# Changing a minibinder against Cas2, trial by trial

The target was the CRISPR-associated endoribonuclease Cas2 from Thermoprotei.

Target sequence: MVRVVVVYDIHDDEKRLRLAAKLKSIGLSRIQRSAFTGKLDSQRLKDLYRICEYFASDDRDIIHVFTLCGYDWSRRRAFGTYREVEQNVVIF

Starting binder sequence: SKEEREARILARTLVALVIVKVQDGEEISVSSLEEILEYAKRAKERAKDPDFKKELDSNIKFIEDLIKEVKAAQ

Backbone model:
């Protein structure tokens, strides 16, 4: 089991609602308007990645996935055309 | 703009990570919260989208309240 945090910026309202429903369907819970968290096994983590790839098809959309193993906050995945790592992030 | 979208996702990320730490009972230093607060305030100064400004206002209040709670517990 691994804790994940999913944060997204989806411009289309219908697409955004469908993404949220899919994230809930694999066992994640909303913690902010555009953020979900939960613990996933390896199969559900693969499901999450497939969901994110599908929904981040527009170059204006961004989905970040963080996998948290204790104190490792550097693990995240950006889906969509914006994949770069930011420089001024404070990670706990 | 691209810059504003990147700032929006980063602000959401920082707040989400704070929420997860609180939910998991992990310690968050006041100095880390103050750094996040400063980022959010600077992002608000640069933001052009009114909806993003409102989102940052909510985030700023959340972090400010949390800082007060952490300080009161010392």
């Amino acid at each position: 089991m691994v804790r994940v945090v999913v944060v997204y910026d989806i411009h289309d309202d219908e697409k955004r609602l469908r993404l949220a429903a899919k994230l809930k369907s694999i066992g994640l819970s909303r913690i902010q308007r555009s953020a979900f968290t939960g613990k996933l096994d390896s199969q559900r983590l693969k499901d999450l990645y497939r969901i994110c790839e599908y929904f981040a098809s527009d170059d204006r959309d961004i989905i970040h996935v963080f996998t948290l193993c204790g104190y490792d906050w550097s693990r995240r995945r950006a889906f969509g055309t914006y994949r770069e790592v930011e420089q001024n992030v404070v990670i706990f | 703009s691209k810059e504003e979208r990147e700032a929006r996702i980063l602000a959401r990320t920082l707040v989400a990570l704070v929420i997860v730490k609180v939910q998991d009972g992990e310690e968050i230093s006041v100095s880390s919260l103050e750094e996040i607060l400063e980022y959010a305030k600077r992002a608000k100064e640069r933001a052009k989208d009114p909806d993003f400004k409102k989102e940052l206002d909510s985030n700023i209040k959340f972090i400010e309240d949390l800082i007060k709670e952490v300080k009161a517990a010392q």

Every structure and every gain, loss or tie described here was computed, not measured.

## Trial 1: Val20 to Glu

Changing binder Val20 to Glu greatly reduced predicted target engagement relative to the starting design, the first incumbent. Valine, on helix 1, had rested against target Arg3 and Thr37, whereas the variant could not be placed reliably. Despite the nearby arginine, burying a carboxylate probably cost more than charge pairing could repay. Val20 stayed.

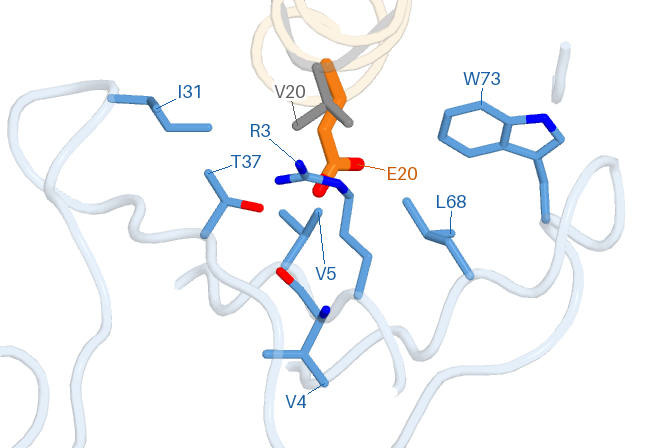
Val20 to Glu, overlaid on the earlier pose near target Arg3 and Thr37, with the old side chain gray, the new one orange and target residues blue. Throughout, dashed lines are the polar contacts of just the one model drawn; the description keeps to bonds found in a majority of the models.

## Trial 2: Thr13 to Met, Ala16 to Glu, Leu17 to Val, Val20 to Leu

These four helix 1 changes yielded a far looser predicted binder, with no dependable pose. Binder Ala16 had grazed target Val5, Val7, Ile31 and Ala35, a nonpolar patch likely to suit glutamate poorly. Shortening binder Leu17 may also have cost its contact with target Trp73. No change was tested alone, and none was kept.

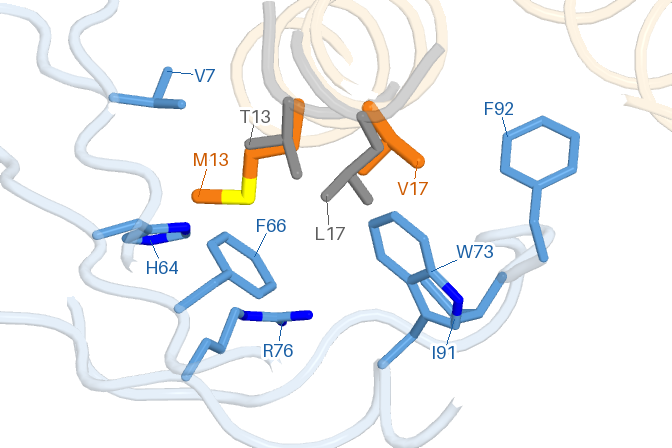
Leu17 to Val and Thr13 to Met, overlaid on the earlier pose near target His64, Phe66 and Trp73.

## Trial 3: Ile9 to Tyr, Leu17 to Trp, Ile19 to Arg

Once these changes were made, the binder was predicted to bind much more loosely. Its Ile9 had nestled among target Val7, Tyr8, Ile62 and His64, its Leu17 against Trp73, and its Ile19 against Ile31 and Gln32. No convincing complex formed afterward, perhaps because two bulky rings and a charge disrupted an aliphatic face. The incumbent stood.

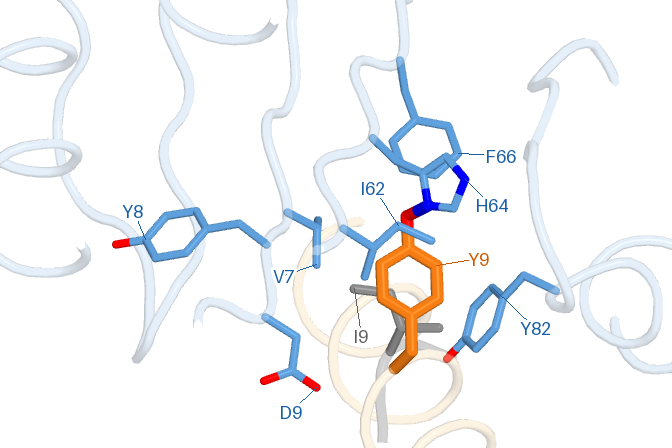
Ile9 to Tyr beside target Val7, Tyr8, Ile62 and His64.

## Trial 4: Lys21 to Met

In the Lys21 to Met mutant, predicted binding was greatly enhanced. Both side chains lay against target Trp73, but methionine offers similar reach without a charge, which plausibly suited the indole ring better. Along helix 1, binder Thr13 gained a hydrogen bond to target His64, while binder Arg5 and Asp24 settled against target Arg60 and Arg3, respectively. This variant became the incumbent.

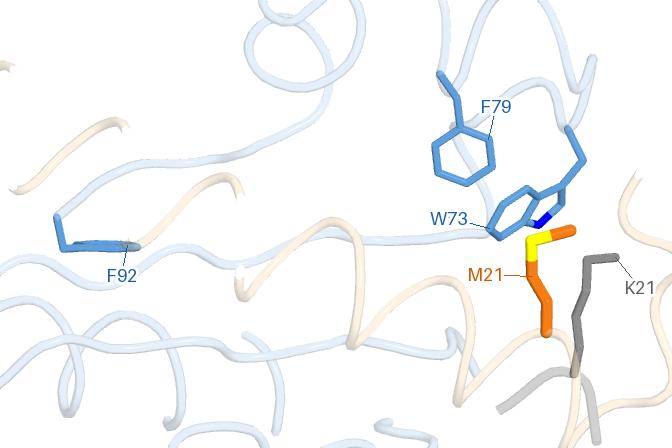
Lys21 to Met beside target Trp73, Phe79 and Phe92.

## Trial 5: Ile19 to Val, Gln23 to Ile, Asp24 to Asn, Ser32 to Tyr

For the binder carrying these changes, modelled association was disfavored relative to the incumbent. Its shorter Val19 kept target Ile31 but lost Gln32, and its neutral Asn24 gave up the salt bridge to target Arg3. Binder Tyr32, on helix 2, reached target Thr81, apparently without making up the difference. The set was dropped.

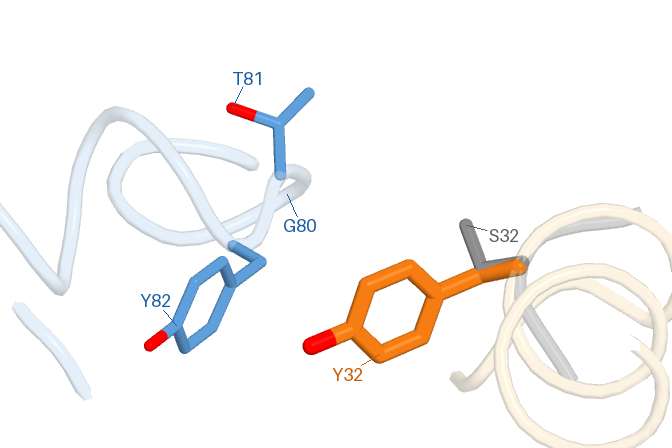
Ser32 to Tyr near target Gly80, Thr81 and Tyr82, with the old binder overlaid on the new pose.

## Trial 6: Leu17 to Glu, Glu27 to Tyr, Glu35 to Tyr

Together these changes sharply reduced predicted engagement and left the pose uncertain. In the incumbent, binder Leu17 sat among target Val5, Phe66, Trp73 and Phe79, while the two glutamates made little or no contact. A charge in that hydrophobic pocket was the likeliest cause, though it was not isolated. Nothing was carried forward.

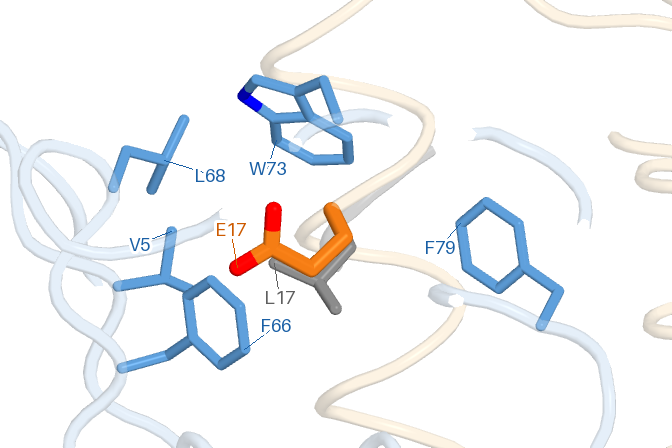
Leu17 to Glu, overlaid on the earlier pose among target Val5, Phe66, Trp73 and Phe79.

## Trial 7: Leu14 to Pro, Ala16 to Ser, Met21 to Gly

Applied to the incumbent, this trio gave a much looser predicted binder that could not be positioned with confidence. It removed the side chains through which binder Leu14 and Met21 met target Phe79 and Trp73. Proline and glycine also tend to destabilize helices, so helix 1 itself may have suffered. All three were discarded.

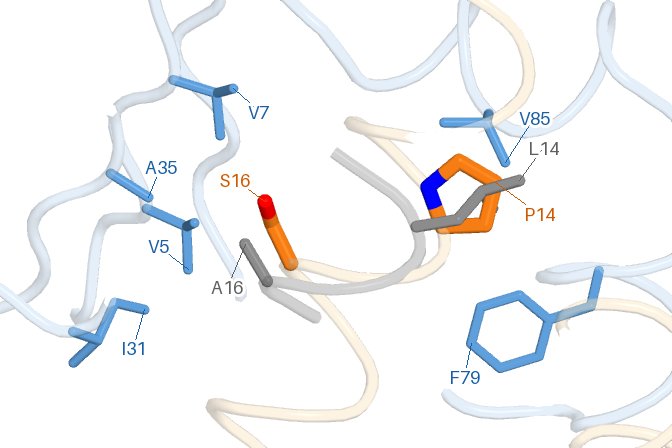
Ala16 to Ser and Leu14 to Pro, overlaid on the earlier pose near target Val5, Val7, Ile31 and Phe79.

## Trial 8: Glu38 to Ser

With Glu38 changed to Ser, the binder was expected to bind more loosely. Neither residue, on helix 2, touched the target consistently, although binder Leu10 lost contact with target Val85. The local contacts did not explain the result. Glu38 was retained.

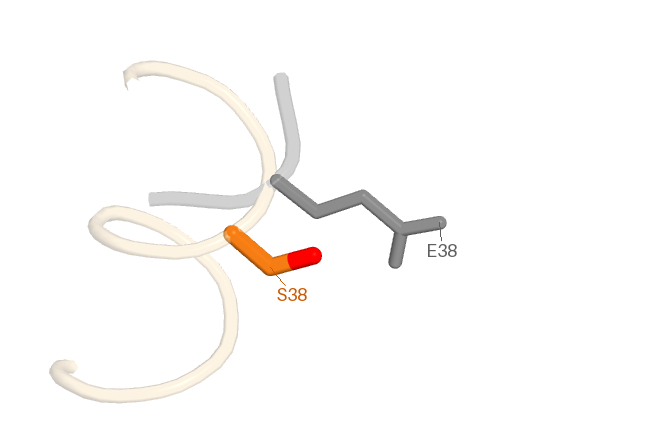
Glu38 to Ser, with no target residue near enough to draw.

## Trial 9: Leu17 to Phe

The Leu17 to Phe mutant showed diminished predicted binding. Leucine had engaged target Val5, Phe66, Trp73 and Phe79, but phenylalanine held only Trp73. Binder Leu10 and Leu14 lost packing contacts, and binder Thr13 lost its hydrogen bond to target His64. The rigid ring seemed to fit poorly in this background, and the incumbent remained.

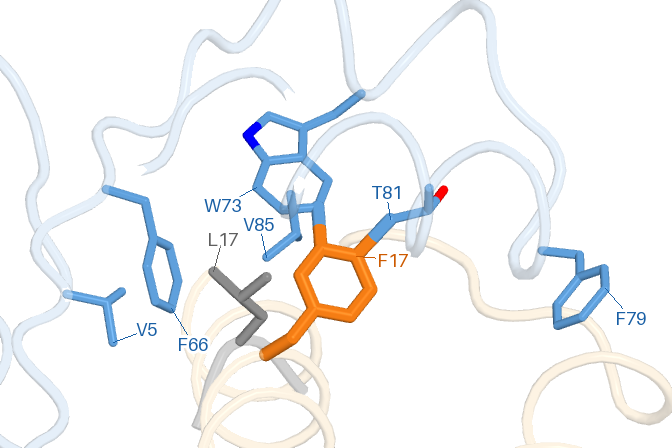
Leu17 to Phe among target Val5, Phe66, Trp73 and Phe79.

## Trial 10: Ile9 to Met, Leu17 to Phe, Ile28 to Glu, Arg42 to Gln

With these four changes, predicted association was favored over the incumbent. This time binder Phe17 fitted against target Val5, Phe66, Thr81, Tyr82 and Val85, and binder Thr13 traded its hydrogen bond for packing against target Phe66 and Tyr82. Binder Met9 kept isoleucine's partners, Glu28 in the binder's loop brushed target Arg76 through Ala78, and binder Gln42 stayed off the interface.

Since Phe17 alone had hurt, its fit evidently depended on the accompanying changes. Flexible Met9 may have let the helix settle differently, but that was not tested. All four passed into the new incumbent.

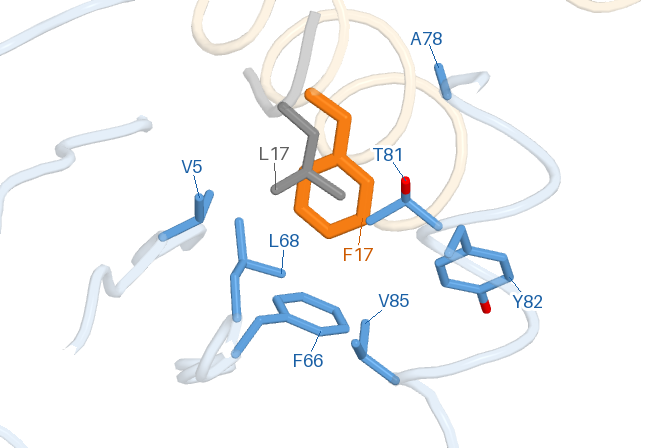
Leu17 to Phe among target Val5, Phe66, Thr81, Tyr82 and Val85.

## Trial 11: Arg12 to Lys

Changing Arg12 to Lys cut predicted engagement severely. On helix 1, lysine kept the contact with target Val7 and the hydrogen bond to the Tyr8 backbone, but lost target Ser34 and the salt bridge to Asp9. The pose shifted too. Positive charge alone seemed insufficient without arginine's longer reach and broad guanidinium group. Arg12 stayed.

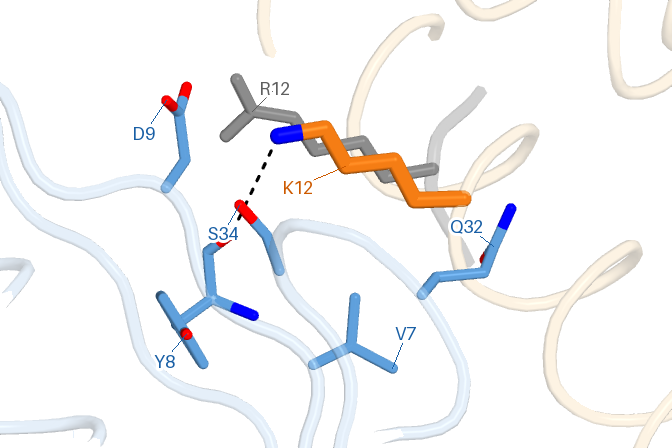
Arg12 to Lys beside target Val7, Tyr8, Asp9 and Ser34.

## Trial 12: Arg5 to Leu, Arg12 to Phe, Ser32 to Trp, Glu35 to Met

This combination yielded a far weaker predicted binder with no trustworthy placement. Binder Arg5 had hydrogen-bonded to the backbone of target Asp59, and binder Arg12 had made polar links to target Tyr8 and Asp9. Leucine and phenylalanine side chains cannot supply such bonds, which probably mattered, though the helix 2 changes could have contributed. None was kept.

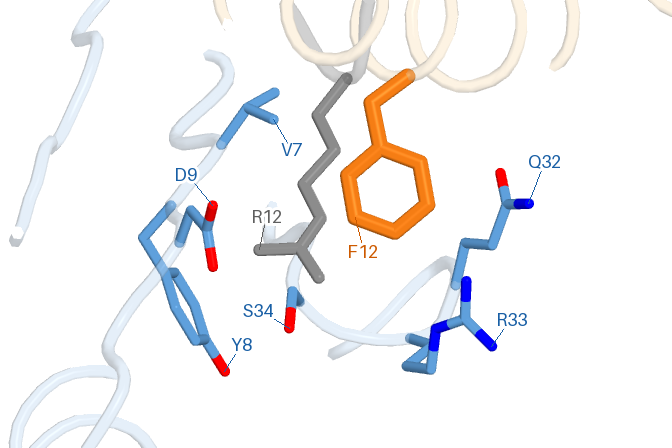
Arg12 to Phe beside target Val7, Tyr8, Asp9 and Ser34.

## Trial 13: Phe17 to Leu, Val18 to Glu, Glu26 to Asn, Ile36 to Val

Once these changes were in place, modelled binding was much looser. Binder Leu17 kept target Val5 and Val85 but exchanged Phe66, Thr81 and Tyr82 for Leu68 and Trp73. Binder Asn26 lost glutamate's contact with target Trp73 and its salt bridge to Arg76. Binder positions 18 and 36 made little contact before or after. The cost could not be assigned to one change, and the incumbent held.

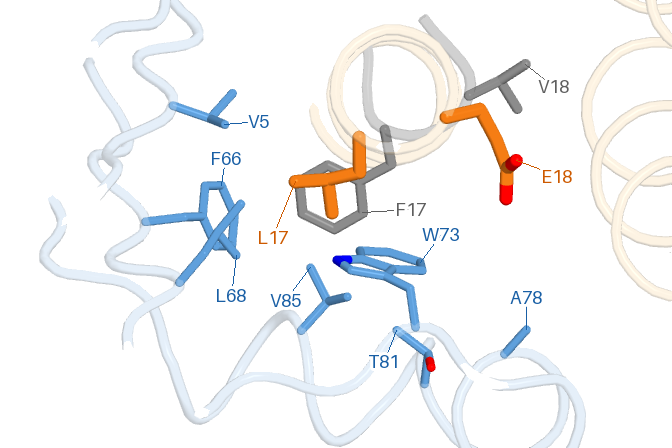
Phe17 to Leu and Val18 to Glu near target Val5, Phe66, Trp73 and Ala78.

## Trial 14: Leu10 to Arg, Glu28 to Leu, Glu35 to Lys

In this triple mutant, predicted binding was enhanced. Binder Arg10 leaned on target Tyr82 as leucine had, binder Leu28 made no lasting contact, and binder position 35 moved from target Phe79 to Gly80. Elsewhere, binder Leu14 gained target Thr81, and binder Phe17 gained target Leu68 and Phe79 while losing Tyr82. The benefit may have come through this repacking. The variant became the incumbent.

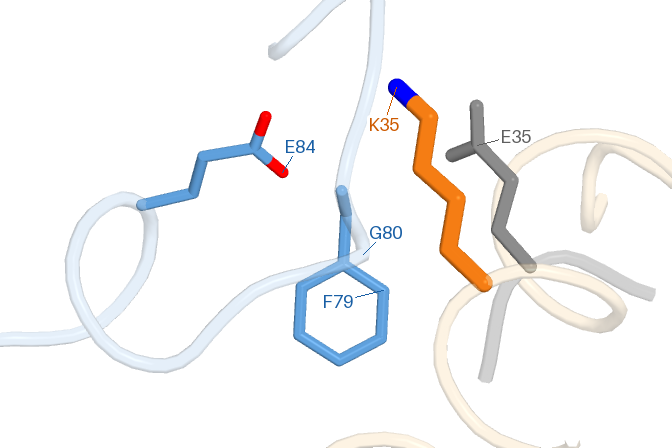
Glu35 to Lys near target Phe79, Gly80 and Glu84.

## Trial 15: Leu28 to Glu

For the binder carrying Leu28 to Glu, computed association was less favorable than the incumbent's. Glutamate formed a salt bridge with target Arg76, yet binder Thr13, Leu14 and Met21 lost target Tyr82, Thr81 and Phe79, respectively. An ion pair at the edge may have come at the expense of central packing. This reversal suggested that Leu28 had contributed to the previous gain, and it stayed.

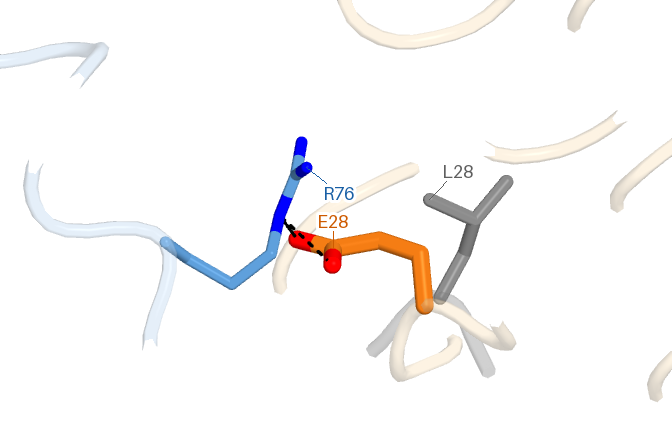
Leu28 to Glu beside target Arg76.

## Trial 16: Glu69 to Ala

Changing Glu69 to Ala left predicted engagement comparable to the incumbent's. This helix 3 position had no regular target partner in either form. Binder Leu14, Ser32 and Lys35 lost contacts with target Phe79 through Thr81 at no clear cost, a caution against reading much into any one contact. The change was not adopted.

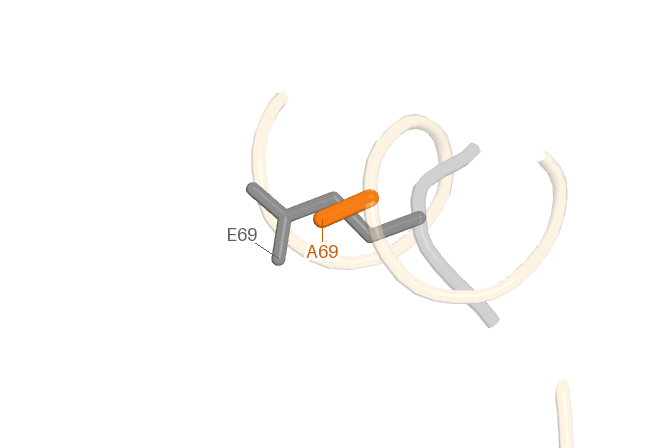
Glu69 to Ala, with no target residue near enough to draw.

## Trial 17: Arg5 to Ser, Asp24 to Leu, Ser32 to Met, Lys35 to Glu

These changes produced a far looser predicted binder. Its Ser5 lost the hydrogen bonds to the backbone of target Asp59 and Arg60, and its Leu24 swapped the salt bridge with target Arg3 for contact with Ile31. The pose shifted, taking binder positions 32 and 35 from target Phe79 and Gly80 toward Trp73. Losing polar anchors at both ends of helix 1 may have allowed the slide. The set was rejected.

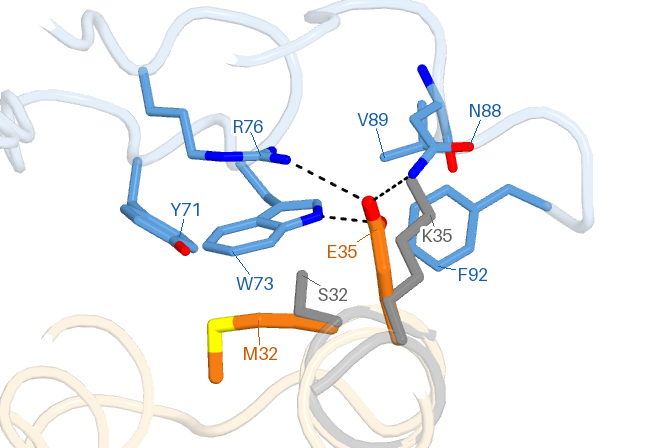
Ser32 to Met and Lys35 to Glu near target Tyr71 and Trp73, with the old binder overlaid on the new pose.

## The resulting design

The best design came from trial 14. It carried Ile9 to Met, Leu10 to Arg, Leu17 to Phe, Lys21 to Met, Ile28 to Leu, Glu35 to Lys and Arg42 to Gln. Its interface was modelled with confidence, and its predicted binding far exceeded that of the start.

Final binder sequence: SKEEREARMRARTLVAFVIVMVQDGEELSVSSLEKILEYAKQAKERAKDPDFKKELDSNIKFIEDLIKEVKAAQ

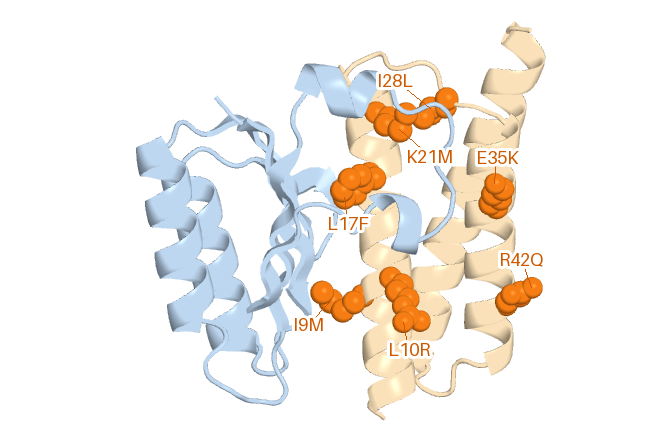
The final complex, with the target pale blue, the binder pale orange and side chains that differ from the start as orange spheres.

## What this target wants from a binder

The predictions favored a largely nonpolar face on helix 1, laid across the target's strands. It had an aliphatic side chain at binder position 9 for target Val7, Tyr8, Ile62 and His64, and hydrophobic Ile19 and Val20 for target Ile31 and Thr37. Binder position 17 suited leucine or, with compatible neighbors, phenylalanine against target Val5 and Phe66. Uncharged Met21, against target Trp73, gave the clearest single gain.

Around that face, the favored polar anchors were binder Arg12, with Arg8, at target Asp9, binder Asp24 at target Arg3, and binder Arg5 at the target's Asp59 and Arg60 backbone. On helix 2, binder Ser32, Lys35 and Ile36 covered target Phe79 and Gly80.

Single changes argued against Glu20, Lys12, Ser38 and replacing Leu28 with glutamate. Combined changes argued, less directly, against charges at binder positions 16, 17 and 19, helix breakers in helix 1, and removing the polar anchors.